Designing a minibinder against an Exiguobacterium DUF2004 protein

The surface covered by this binder spanned helices, loops and a little strand of a DUF2004 domain-containing protein from Exiguobacterium. It was rich in aspartate and glutamate, with exposed hydrophobic side chains among them. All structures and effects on binding described here were computed, and none was measured.

Target sequence: MKKLGTFHNQQGNMIVSDPAFLEPDPEFNITIPVAPDSTWTVWYNEDDQPEINLVYLTIEDHADIAADDFDILEGFAVVDSSQLVVMNTANYGKREAIDWEIRNTLEFDDEIDPFYIAISDELMEEEIFLFPFGVAVQLMGDGHYKVRVRRDADQVTGILLVIGEHEDFEEDFE

Starting design, an 82-residue minibinder with three helices: MTLEEARAFLEEQLEYFRRRKEENAAQGGLNYREAITALQVVNGLRYVAKLREMERTGSTEEKRRNALRRYVANLIEKLESL

In silico complex, binder last:
């Protein structure tokens, strides 16, 4: 897996959500208790894959996805804009979480929250990117995405998104 | 569907959302879900433009091309179901 970088989670809660929903809501997104004041390393799949299929967040500065055991969390992240974030819940949906300049004036941006606009604008240039409060990734389509976690003695120490699997999951349930 | 057919369909959708925004101007324009979908159409057209450029230049980035094609196809399927 490739290392993207690190970000800090001060408050001890991580959200997996489409950036368009703006607020935590168990109908649409998953929130995950994690250690407060923790540093997370972001990894994604290797170059020989046709697209980004895996996004993995770890407490450690290494990733061995084949050696790790995962629990599938109850529920799913609903994706309706073909985009996903894994980020500090405290900063989700807030314009203050965005520390980069929006590059494009987009048609319809006056009807849409600046948080979503900023994430969407950057994802047009990069399929995956790190920011101070999390990671954003461009998905191949809408759907319901399962979230997998690795635990060490009940503490979440890894968060895995199998992005390609979302297509198989939708076909199995629809 | 060809890239030109995809572009034409998405431009038709873009015009639809432009009309909707004007028709609803007294109510503040598009509702939030409509606005998100309209932005997806704008992004879809940018992806079609990228795919056309990749064809024109003979790009060897097959991984990226396939991802962009899948995004556009899934967007069109979503729009056709609305």

Target residues are labelled as such below, and all others belong to the binder. At the start, L14, F17, K21, L30, A38 and V42 surrounded target F108, while R18 and K21 paired with the acidic residues flanking it. Helix 2 lay across target I112, Y116 and M124, and helix 3 reached target E51, M140 and D142. Each design was made by mutating the best one so far, called the template.

1. V42A+K50Q left predicted binding about the same. In helix 2, V42 had rested against target F108 and K50 had grazed target M124, whereas neither replacement held a steady contact. These two contacts apparently contributed little in this setting. The starting design remained the template.

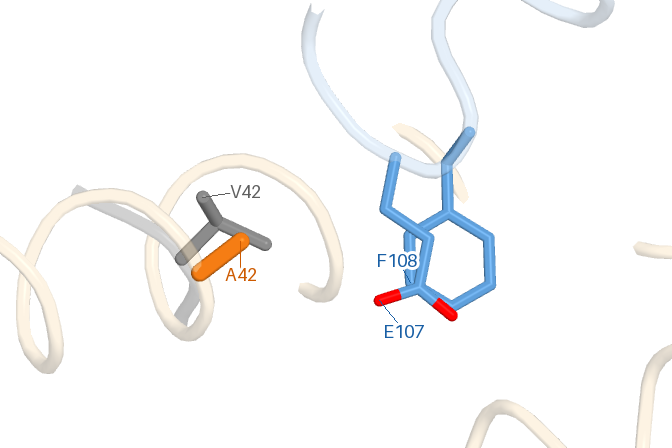
V42A near target E107 and F108, with the old side chain in gray, the new one in orange and target residues in blue. Here and below, any dashes link polar atoms that lie close in one sampled model; only those that persist from model to model count as bonds in the text.

2. F17L+R70L was predicted to diminish binding and was dropped. In helix 1, leucine scarcely reached target F108, against which the F17 ring had packed. In helix 3, L70 still touched target M140 but could not replace the arginine's salt bridge to target E51. Either loss could have been responsible.

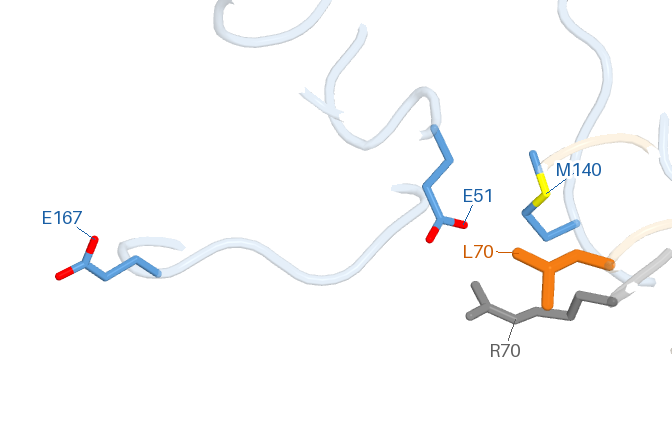
R70L with target E51, M140 and E167.

3. R69Q+Y71F, both in helix 3, made no appreciable difference to predicted binding, so the template stayed. Position 69 had no lasting contact with the target before or after. Y71 had touched target S82 and Q138, and phenylalanine kept only the first contact, suggesting that the tyrosine hydroxyl was dispensable.

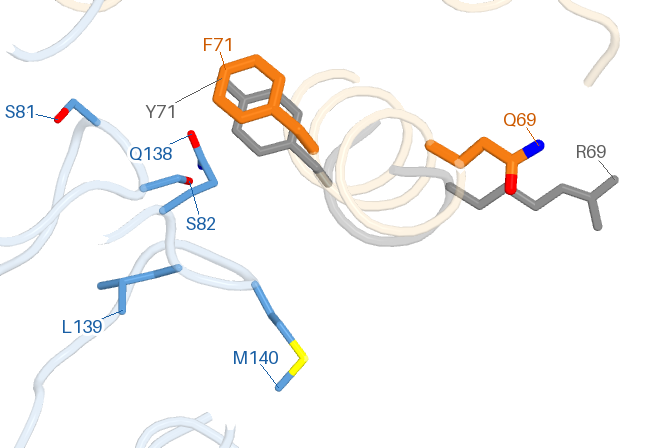
R69Q+Y71F with target S81, S82, Q138 and M140.

4. N43D+Y47D was predicted to diminish binding sharply and was discarded. In helix 2, N43 had hydrogen-bonded to target S120 and Y47 to target Q138, and both had lain against target M124. The mutant could not be placed reliably on the target, so its contacts were unknown. Repulsion between two new carboxylates and an acidic surface was a plausible cause, as was the loss of packing.

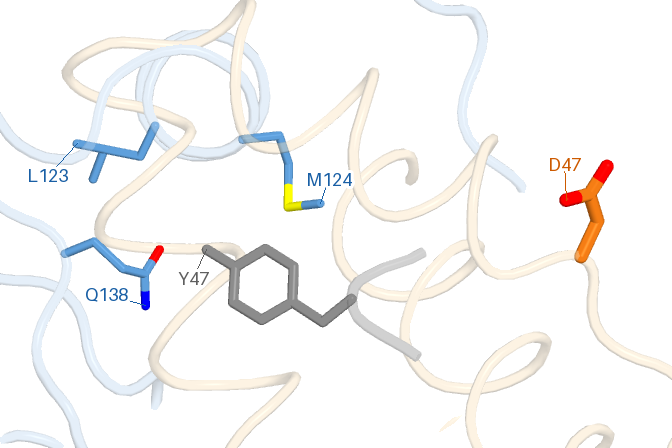
Y47D, superimposed on the template's pose, with target L123, M124 and Q138.

5. L39H was predicted to boost binding and gave the new template. Histidine preserved the packing of this helix 2 position against target L106, I112 and Y116, and added a hydrogen bond to target D109. Nearby, V42 gained contact with target L106. A ring with polar nitrogens probably suited a hydrophobic patch bordered by an acid.

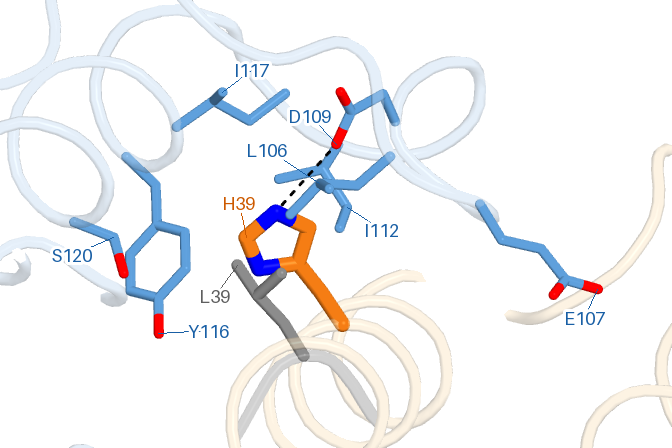
L39H among target L106, D109, I112 and Y116.

6. A35I diminished predicted binding and was not kept. Isoleucine touched target E111 and I112 from helix 2, just as alanine had. However, F17 and K21 both lost contact with target F108, and K21 lost its salt bridge to target D110. The branched side chain may have acted as a wedge, holding helix 1 away from the target.

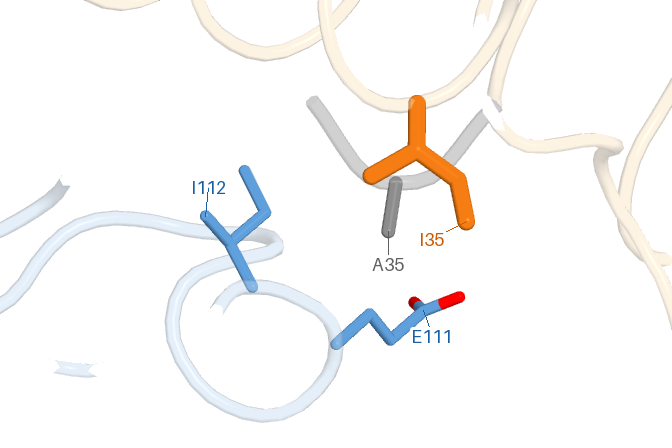
A35I beside target E111 and I112.

7. With R18N, binding was predicted to diminish, and the template was retained. Arginine had extended from helix 1 to lie along target E107 and form a salt bridge with it. The shorter, neutral asparagine only brushed target E107 and F108, and the H39 hydrogen bond to target D109 also disappeared. The position seemed to need reach, positive charge or both.

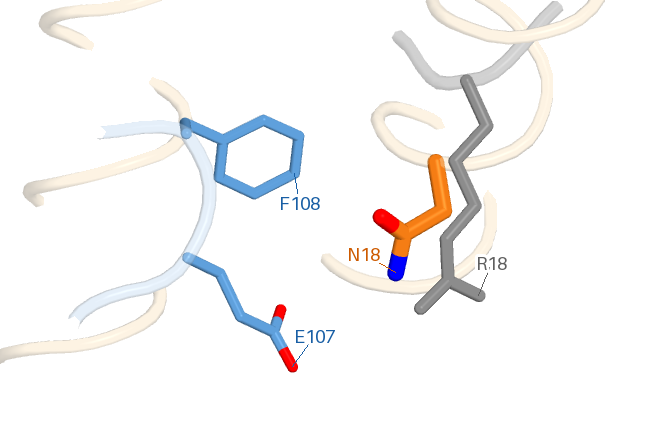
R18N beside target E107 and F108.

8. L30M brought a predicted boost in binding and joined L39H in the template. From the loop between helices 1 and 2, methionine kept leucine's contact with target F108 and its backbone hydrogen bond to target E111, while adding packing against that glutamate. The longer, more flexible chain probably fitted this edge better, even though A35 lost its contacts with target E111 and I112.

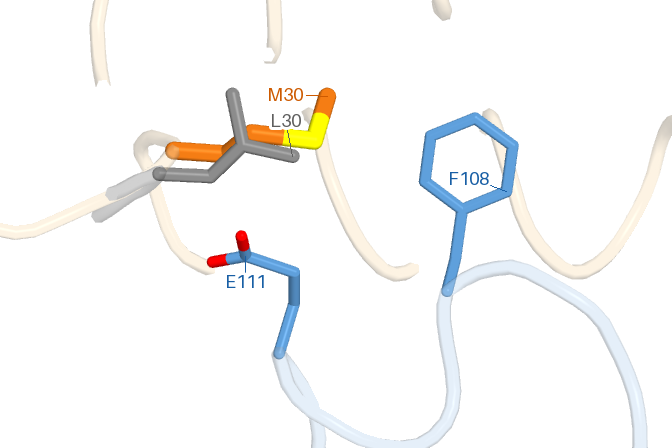
L30M with target F108 and E111.

9. Y32W was predicted to diminish binding, so tyrosine stayed. Near the start of helix 2, Y32 had rested on target L22 and I112, whereas tryptophan lay against target A20 and F21. The larger ring thus exchanged one set of partners for another, perhaps with a poorer fit. Farther away, K63 lost contact with target E46, and N66 lost a hydrogen bond to the backbone of target Q49.

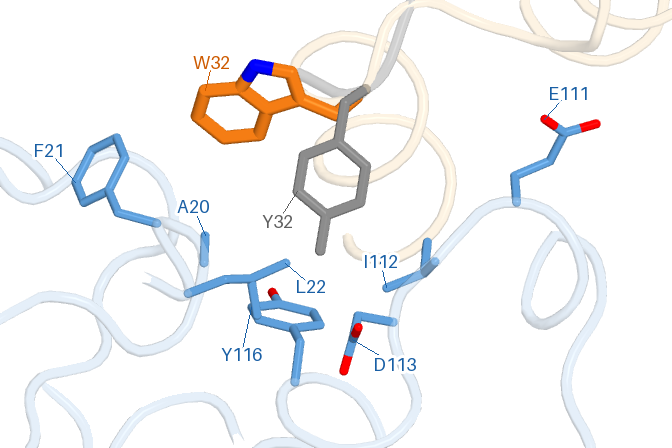
Y32W among target A20, F21, L22 and I112.

10. L14R+Y47A was predicted to boost binding, and both mutations entered the template. In helix 1, position 14 traded contact with target F108 for packing and a salt bridge with target E107. In helix 2, alanine retained little of tyrosine's contact with target M124, but neighbouring R46 gained salt bridges to target D121 and E125. Better charge pairing was a likely explanation, although the contributions of the two mutations could not be separated.

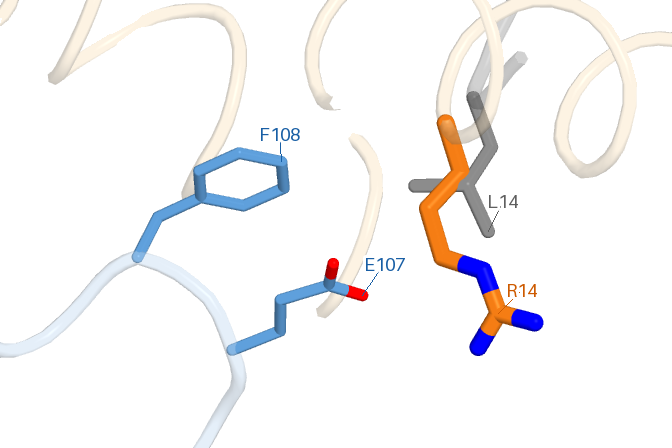
L14R beside target E107 and F108.

11. A35R greatly diminished predicted binding and was rejected. Arginine kept alanine's contact with target E111 and added a salt bridge, but M30 lost both its packing on target F108 and E111 and its backbone hydrogen bond to the latter. Together with design 6, this suggested that bulk at position 35 displaced useful neighbours, at a cost that even a complementary charge could not repay.

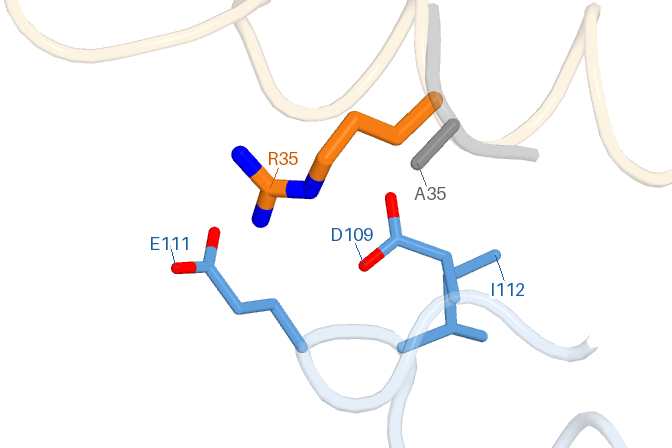
A35R with target D109, E111 and I112.

12. K21N+N43Y was predicted to diminish binding severely, and neither mutation was kept. In helix 1, N21 still touched target F108 but lacked lysine's salt bridge to target D110 and its contact with target E111. Y43 spread over target L106, S120, D121 and M124, giving up asparagine's hydrogen bond to the serine. F17 and M30 also came away from target F108, and R14 lost its salt bridge. Either mutation might have unsettled this cluster.

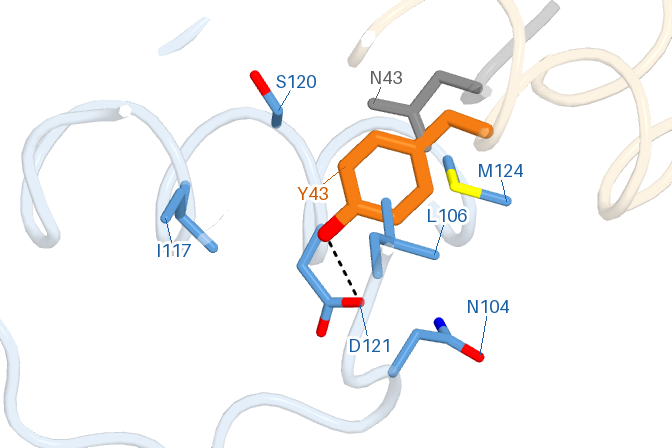
N43Y among target L106, S120, D121 and M124.

13. K63R left predicted binding essentially unchanged and was not adopted. In helix 3, lysine had formed a salt bridge with target E46. Arginine paired with target D47 instead, hydrogen-bonded to the backbone of target E46 and Q49, and packed more widely. Meanwhile, R64 lost its salt bridge to target E125, so gains and losses may have cancelled.

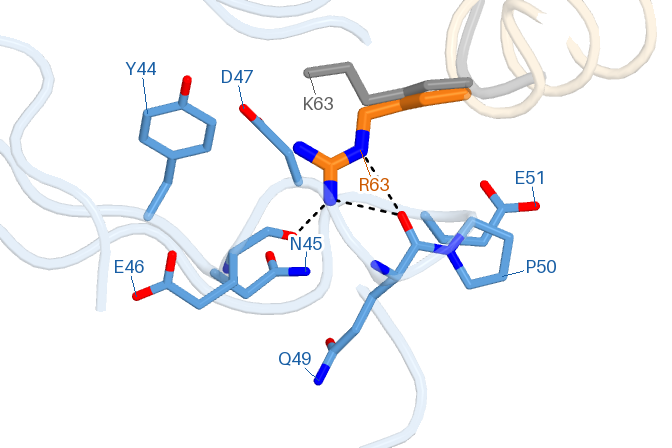
K63R with target E46, D47, Q49 and P50.

14. For Y71F+N74R, the prediction was a boost in binding, and the pair was carried forward. F71 lay against target M124 as tyrosine had. One turn along helix 3, N74 had hydrogen-bonded to the backbone of target M140. Arginine packed on that residue, bonded to the backbone of target L139 and formed salt bridges with target E51 and E127. These charge pairs offered a plausible explanation, but N74R was never tested alone.

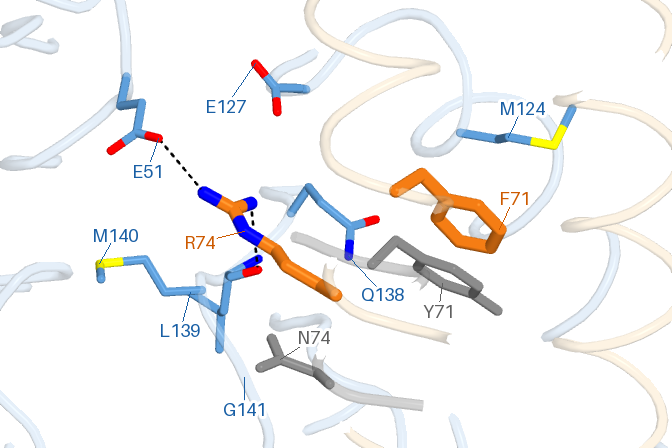
Y71F+N74R with target E51, M124, E127, L139 and M140.

15. Q40T+R74M was predicted to diminish binding by a wide margin, leaving the template as it was. In helix 2, threonine lost glutamine's hydrogen bond to the backbone of target S81 and only grazed target Y116. M74 touched target G141 but made none of arginine's salt bridges or its hydrogen bond. Removing polar links from two helices at once probably accounted for the decline, in unknown shares.

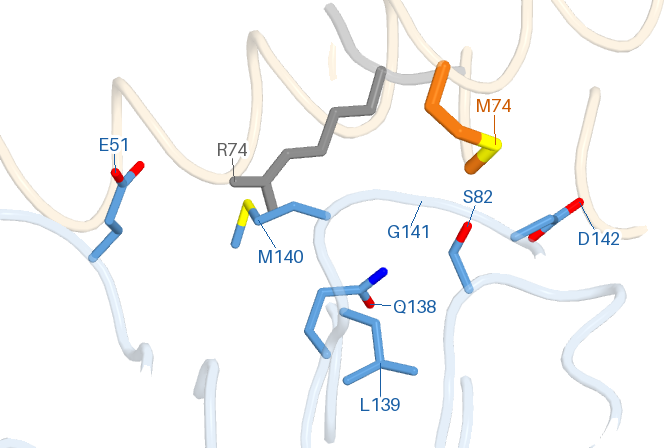
R74M with target E51, L139, M140 and G141.

The best design overall was design 14, which carried L14R+L30M+L39H+Y47A+Y71F+N74R. It was predicted to bind far better than the starting design, and its interface was modelled with confidence.

Final sequence: MTLEEARAFLEEQREYFRRRKEENAAQGGMNYREAITAHQVVNGLRAVAKLREMERTGSTEEKRRNALRRFVARLIEKLESL

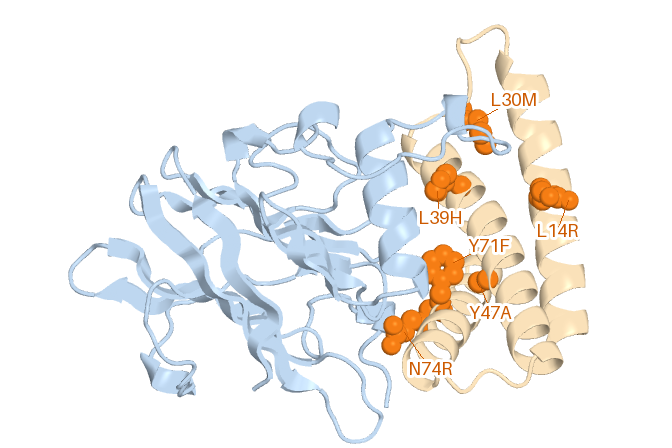
The final complex, with the target in pale blue, the binder in pale orange and side chains that differ from the start as orange spheres.

Taken together, the predictions favored hydrophobic cover for target F108, supplied by aromatic F17 and flexible M30, with long, positively charged side chains around it. R14 and R18 paired with target E107, and K21 with target D110 and E111. The same preference for positive charge appeared on helix 3, where R70 and R74 met target E51 and E127.

Along helix 2, the predictions favored tyrosine over tryptophan at 32, a small alanine at 35 and histidine at 39. H39 ended up against target I112, Y116 and I117, without its earlier hydrogen bond. The best design also kept hydrogen-bonding amides at 40 and 43, with A47 and F71 against target M124, although the evidence for these came only from paired mutations. The changes to avoid, by the same predictions, were bulk at 35, acids at 43 and 47 together, and neutral replacements for the basic residues at 18 and probably 21, 70 and 74. An added contact was worth judging alongside whatever it displaced.